# Designing a Minibinder for a Spore Coat Protein

The target was a spore coat protein, or possibly one domain of it, from a Thermoanaerobacterales bacterium. Its site lay mostly on helices and mixed hydrophobic, polar and charged side chains.

Target sequence: MNLNDRDIAYMMLNQHKHEAATLTNFILECSNEQLRMDAQNALEEVFSHQKQIFDIMNQRGWYQIQPADQQQLSKAQQSISTIEQNMMQM

Starting binder, 94 residues: DEEEYFERLIKAQESLLEEAEEAETEEEAVKKMEKAQELQREAAELVQFFVRNNRGGEEVSRYIFILFSAMRRLRKLMLRFFFKRLKINFFFFF

A model of the two together, with the target as the first chain:
Amino acid sequence: MNLNDRDIAYMMLNQHKHEAATLTNFILECSNEQLRMDAQNALEEVFSHQKQIFDIMNQRGWYQIQPADQQQLSKAQQSISTIEQNMMQM
Amino acid sequence: DEEEYFERLIKAQESLLEEAEEAETEEEAVKKMEKAQELQREAAELVQFFVRNNRGGEEVSRYIFILFSAMRRLRKLMLRFFFKRLKINFFFFF
């Protein structure tokens, strides 16, 4: 079984994505202000660490952004446009 | 019971992280960290269950805090492992 740097980086990105989703959910449901602040600080740390991994992957050429990211970006832009259109017609 | 299960998941995760730090090979370390990820995800689901069923209690806050600490520990270990593997990032990302 051979693990490579790209696979490890994706494992780490997936972990950061899961942590961000988990923290966001708790922040949105949290009435305790100190716990909410702690969760927000943790979320900022997750973003900072994810950015470091992302930059390394780009520097090493492990993350093929152009084809897949362009598709994802276009889809996200379409989704946002749809939401904005629905809000204006409310 | 779910609280007892949560504590077992956290203890198992901590044990896996200690094993990952002492692993003889990088492949073994990665496998231990991947298993820890699985346990952490299950623990997160339990905390979400506790939040939905236990309103505003200090006990729920304690489980959330424990989960955040466990998540941070795993994330930091994975970063140290990854940076060590790359050999050049220790000088640029401290």
């Amino acid at each position: 079984m051979n693990l490579n740097d790209r696979d490890i980086a994706y494992m780490m990105l997936n972990q950061h994505k899961h942590e961000a989703a988990t923290l966001t959910n708790f922040i949105l449901e949290c009435s305790n202000e100190q716990l909410r602040m702690d969760a927000q600080n943790a979320l900022e740390e997750v973003f900072s660490h994810q950015k470091q991994i992302f930059d390394i992957m780009n520097q090493r050429g492990w993350y093929q952004i152009q084809p897949a990211d362009q598709q994802q970006l276009s889809k996200a832009q379409q989704s946002i446009s749809t939401i904005e259109q629905n809000m204006m017609q409310m | 019971d779910e609280e007892e299960y949560f504590e077992r998941l956290i203890k198992a995760q901590e044990s896996l992280l200690e094993e990952a730090e002492e692993a003889e090979t990088e492949e073994e370390a990665v496998k231990k960290m991947e298993k820890a990820q699985e346990l952490q995800r299950e623990a997160a689901e339990l905390v979400q269950f506790f939040v939905r069923n236990n309103r505003g209690g200090e006990e729920v806050s304690r489980y959330i805090f424990i989960l955040f600490s466990a998540m941070r520990r795993l994330r930091k270990l994975m970063l140290r492992f990854f940076f060590k593997r790359l050999k050049i990032n220790f000088f640029f990302f401290f």

The binder faced this site mainly with its second and third helices. All structures and outcomes here were computed, not measured. Each round's edits were made to the working design, the best so far, and compared with it.

## Round 1: S61F and L79P

Predicted binding by this variant fell far behind the working design. On helix 3, Leu79 had packed against the target's Met12, His49 and Ile53, whereas proline reached only Met12 and may have distorted the helix. Phe61 gained packing on target Asn32 and Leu35, but the pair was discarded.

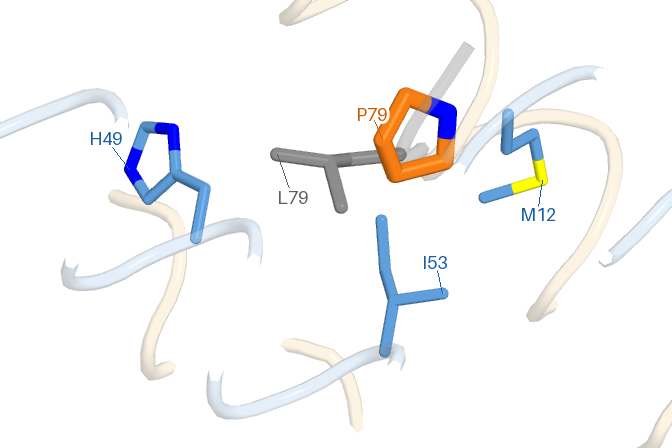
L79P is shown near Met12, His49 and Ile53, with the old side chain gray, the new one orange and target residues blue. These views use one predicted model apiece and draw its polar contacts as dashes; the text goes by what most predictions agree on, which may be fewer bonds.

## Round 2: Q37K and F68Y

These edits were predicted to harm binding. On helix 3, Phe68 had nestled among the target's Leu23, Phe26, Leu35 and Ala39, while tyrosine merely grazed Ala42. Its hydroxyl probably suited that greasy patch poorly. On helix 2, Lys37 lost glutamine's hydrogen bonds to target Gln15 and the Met11 backbone.

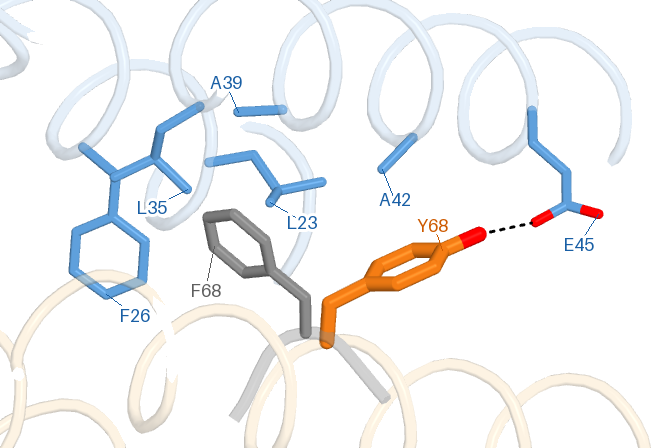
F68Y is shown with target Leu23, Phe26, Leu35 and Ala39.

## Round 3: F82N and F83Y

Modelled binding was severely impaired. Phe82, on helix 3, had covered the target's Ile8, Ala9, Met12, Ile56 and Trp62. The small, polar asparagine kept only Ile8 and Met12, and Tyr83 lost phenylalanine's contact with Ile56. Reduced hydrophobic burial was a likely cause.

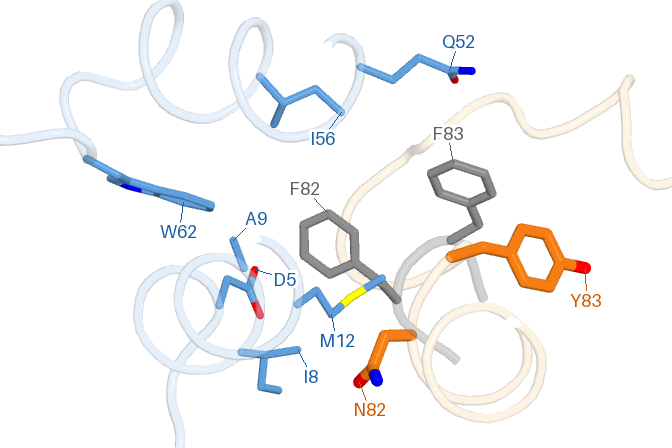
F82N and F83Y are shown with target Ile8, Met12, Ile56 and Trp62.

## Round 4: F82H and F83D

This pair was expected to weaken binding. His82 retained only target Met12, and Asp83 had no stable partner. Polar replacements again seemed ill suited to this surface, although the contacts did not explain why the penalty was milder than in round 3.

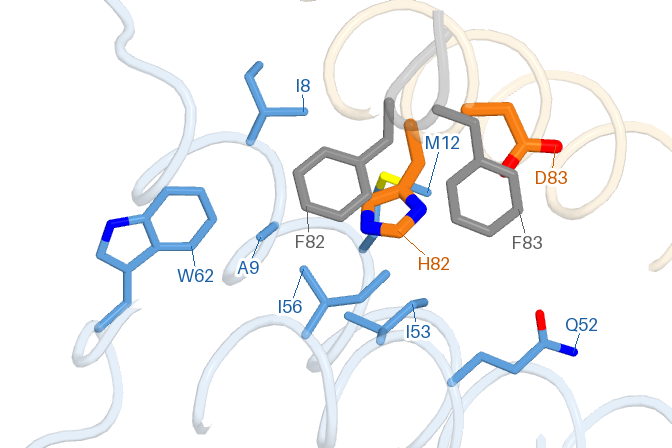
F82H and F83D are shown with target Ile8, Met12 and Ile56.

## Round 5: V30S and M71F

Computed binding trailed that of the working design. On helix 2, Ser30 only brushed target Leu3, where valine had packed. On helix 3, Met71 had lain against target Glu19 and Leu23; the stiffer phenylalanine kept Glu19 but exchanged Leu23 for His18 and Thr22. Either loss of a leucine partner could have mattered.

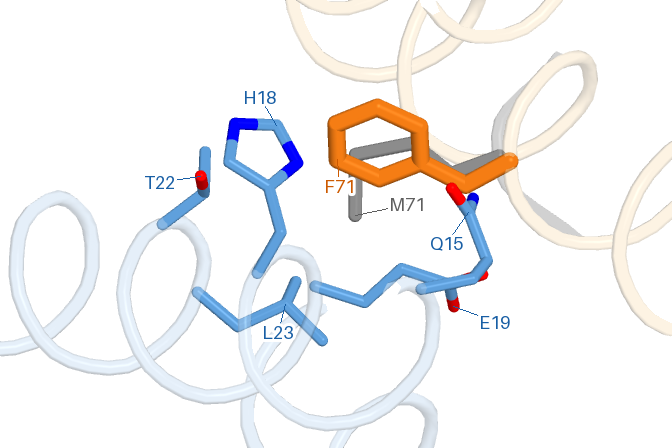
M71F is shown with target His18, Glu19, Thr22 and Leu23.

## Round 6: E34D and V51S

For predicted binding, these edits were inconsequential. Both shortened or slimmed a helix 2 side chain, releasing target Met11 from position 34 and Phe26 from position 51. Those contacts were perhaps minor, or offset by new packing from the binder's tail. The starting sequence remained the working design.

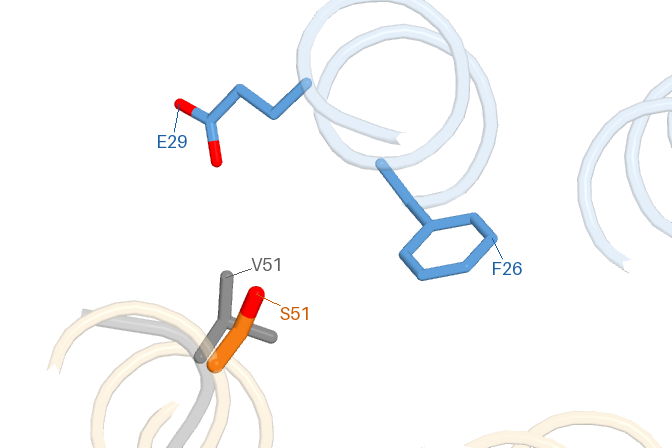
V51S is shown with target Phe26 and Glu29.

## Round 7: R75K and F82W

Binding was heavily impaired in the prediction. Arg75, on helix 3, had formed salt bridges with the target's Glu19 and Glu45 and hydrogen-bonded to His49. Lysine kept the Glu19 and His49 links but lost Glu45 and packing on Val46 and His49, plausibly for want of arginine's broad guanidinium group. Trp82 traded target Trp62 for Ile53, and its bulk may also have contributed.

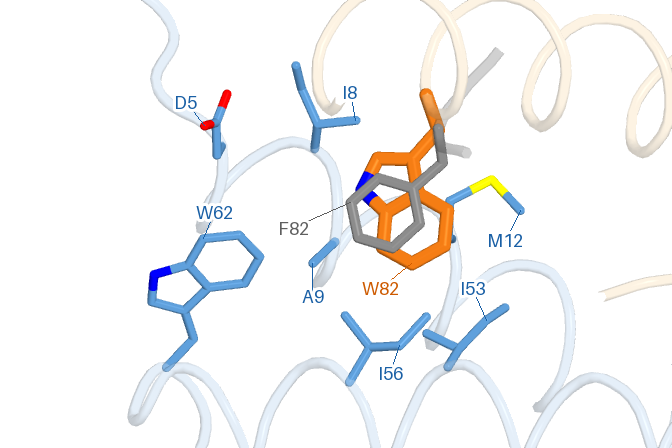
F82W is shown with target Ile8, Met12, Ile53, Ile56 and Trp62.

## Round 8: Q37L and I88Y

These edits were expected to leave binding about as it was, and were not kept. Leu37 packed on target Met11 and Gln15 without glutamine's hydrogen bonds, suggesting that those bonds were dispensable. At loop position 88, neither residue held a steady target contact.

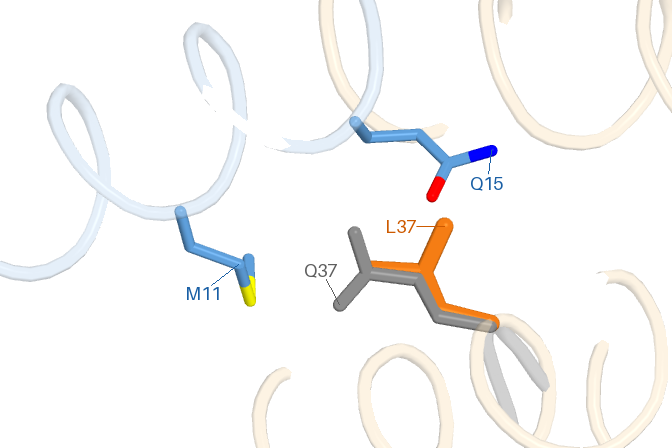
Q37L is shown with target Met11 and Gln15.

## Round 9: Q37N and F65K

Predicted binding surpassed that of the working design, and both edits were carried forward. The shorter Asn37 gave up glutamine's hydrogen bonds but still rested on target Gln15, which gained a hydrogen bond from binder Arg41 while losing one from Gln40. On helix 3, Lys65 packed on target Leu35, presumably through its aliphatic stem, where phenylalanine had made no lasting contact. Neither edit could be credited alone.

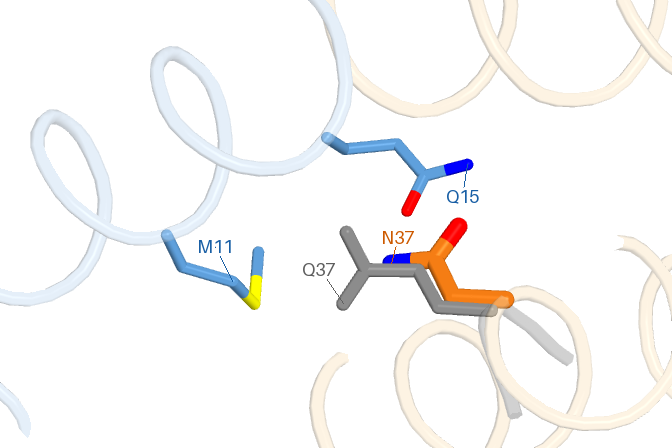
Q37N is shown with target Met11 and Gln15.

## Round 10: R52K and F82L

These edits made little difference to computed binding and were set aside. On helix 2, Lys52 lost arginine's salt bridge to target Glu29. Leu82 kept target Ala9 and Met12 while exchanging Ile8 for Ile53, so a nonpolar side chain apparently could serve here without being aromatic.

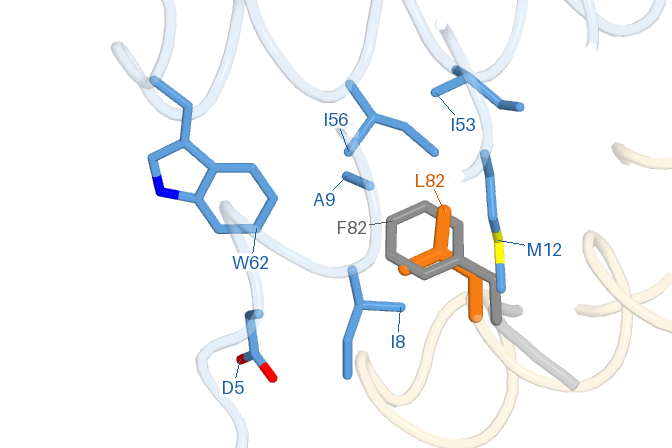
F82L is shown with target Ile8, Ala9, Met12 and Ile53.

## Round 11: R41Q and L79Q

Modelled binding was impaired. On helix 2, Gln41 stayed against target His18 but lacked arginine's hydrogen bond to Gln15. Gln79 kept target Met12 and His49 but, like proline earlier, lost Ile53. A polar amide was probably a poor substitute for leucine there.

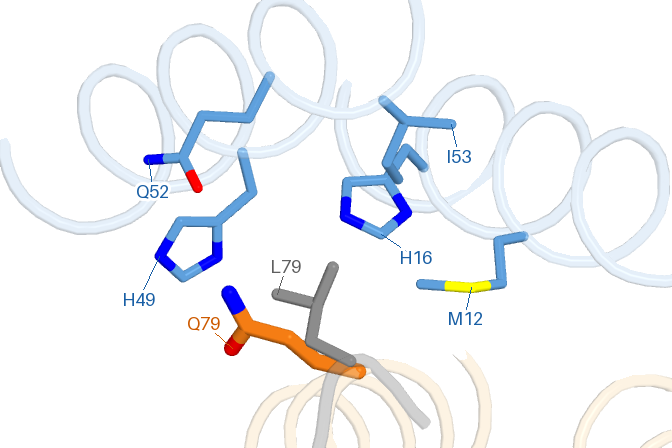
L79Q is shown with target Met12, His49 and Ile53.

## Round 12: E34P and L86V

This pair was expected to leave binding essentially unaltered, and was not adopted. Pro34 kept target Met11 and added Met1, despite proline's tendency to disturb helices. On helix 3, the shorter Val86 still met target Asp5 but lost Trp62, a contact that seemed expendable.

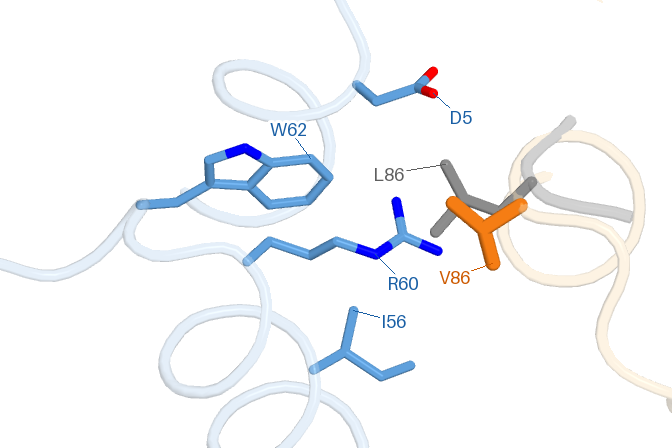
L86V is shown with target Asp5 and Trp62.

## Round 13: R52Q and R75M

Predicted binding lagged far behind that of the working design. Met75 packed on target His16, Glu19 and Val46, but its neutral side chain lost the salt bridges and the His49 hydrogen bond. Gln52 lost the bridge to target Glu29. Because that loss had been tolerated in round 10, position 75 was the likelier cause.

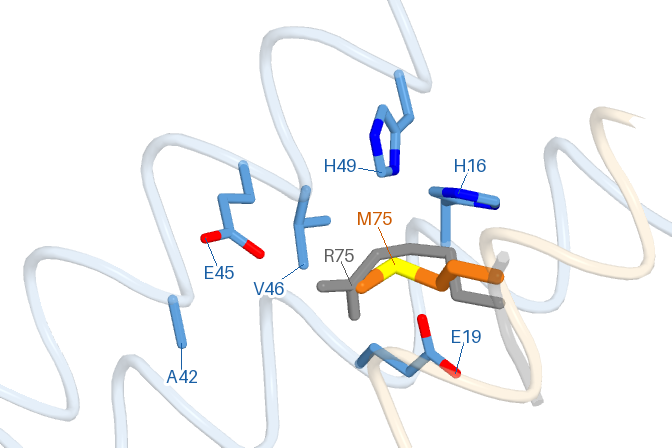
R75M is shown with target Glu19, Glu45, Val46 and His49.

## Round 14: Q48Y and R72K

These edits were very harmful to computed binding. On helix 2, Tyr48 kept target Phe26, adding Asn25 and a hydrogen bond to the Thr22 backbone. On helix 3, Lys72 retained arginine's salt bridge to target Glu45 but not its packing. Binder contacts with target Leu3 and Gln15 also disappeared, so helix 2 may have shifted, though the local changes did not explain so large a drop.

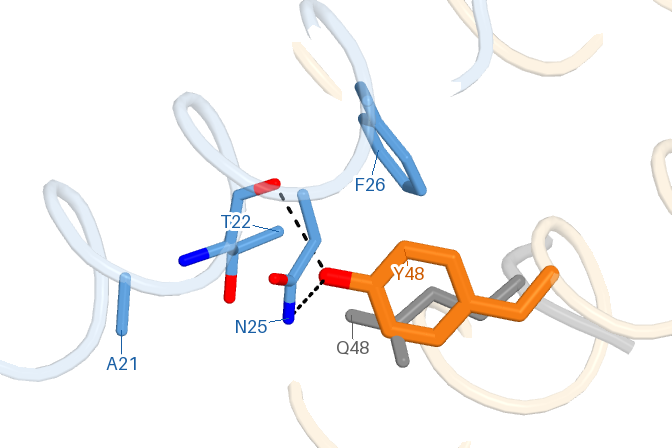
Q48Y is shown with target Thr22, Asn25 and Phe26.

## Round 15: E26D and V51F

Predicted binding improved, and these helix 2 edits joined the working design. Val51 had by then only skimmed target Glu29, whereas phenylalanine packed on target Phe26, Glu29 and Cys30. Binder Asp26, like the glutamate before it, scarcely reached target Leu3. The ring's added coverage was the more plausible explanation, although it was not tested alone.

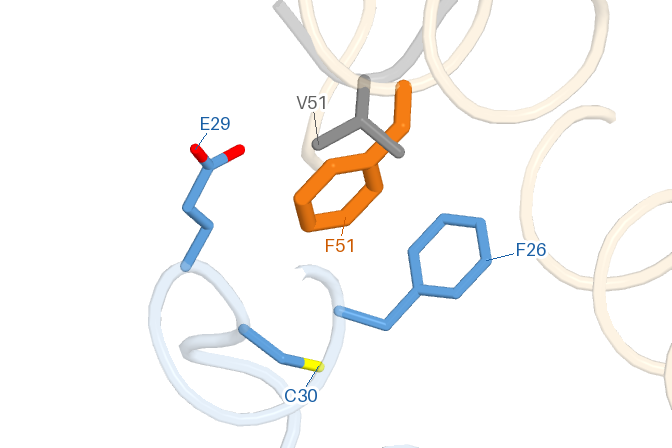
V51F is shown with target Phe26, Glu29 and Cys30.

## Round 16: Q48L and M78K

These edits were expected to leave binding much the same, and were not retained. Leu48 lay on target Phe26 as glutamine had. On helix 3, Lys78 kept methionine's contact with target Met12 and replaced packing on Gln15 with a hydrogen bond, apparently an even exchange.

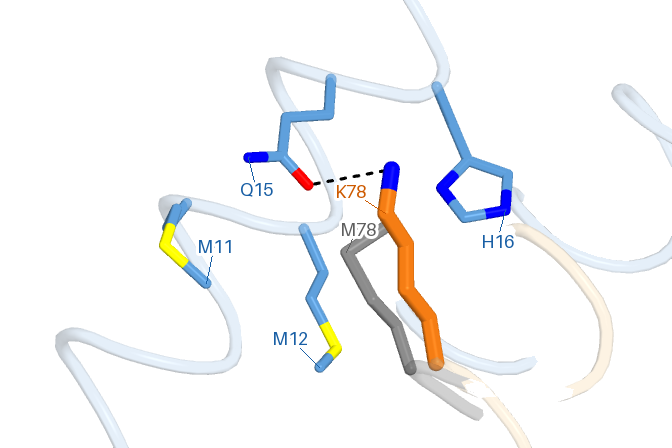
M78K is shown with target Met12 and Gln15.

## What the target wants from a binder

The best design came from round 15 and carried E26D, Q37N, V51F and F65K. It was predicted to bind far better than the start, with a confidently modelled interface, although Lys65 no longer made a steady contact.

Final sequence: DEEEYFERLIKAQESLLEEAEEAETDEEAVKKMEKANELQREAAELVQFFFRNNRGGEEVSRYIKILFSAMRRLRKLMLRFFFKRLKINFFFFF

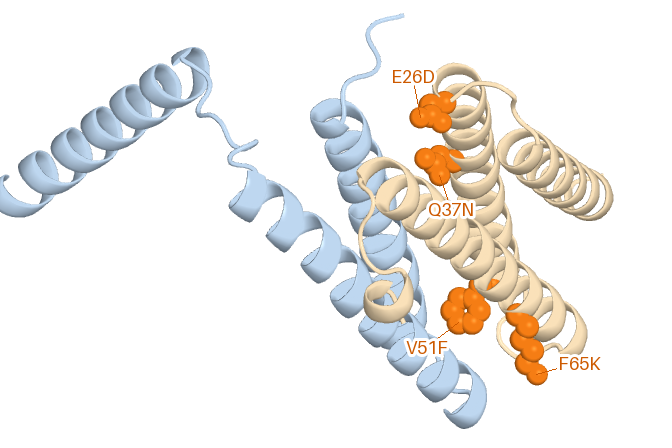
The final complex is shown with the target pale blue, the binder pale orange and side chains differing from the start as orange spheres.

Since edits came in pairs, preferences at single positions remained inferences. The predictions favored a largely hydrophobic face on binder helix 3: Phe68 against target Leu23 and Phe26, Met71 against Leu23, Leu79 against Met12 and Ile53, phenylalanine or leucine at 82 against Ala9 and Met12, and Phe83 against Ile56. Within that face, they favored Arg75 bridging target Glu19 and Glu45, with Arg72 alongside.

On helix 2, they favored Phe51 against target Phe26, and Asn37 and Arg41 beside target Gln15. Binder positions 34, 52, 78, 86 and 88 appeared tolerant of the changes tried. The predictions argued against replacing Arg75, even with lysine, against proline at 79 or tyrosine at 68, and against polar side chains at 79, 82 and 83.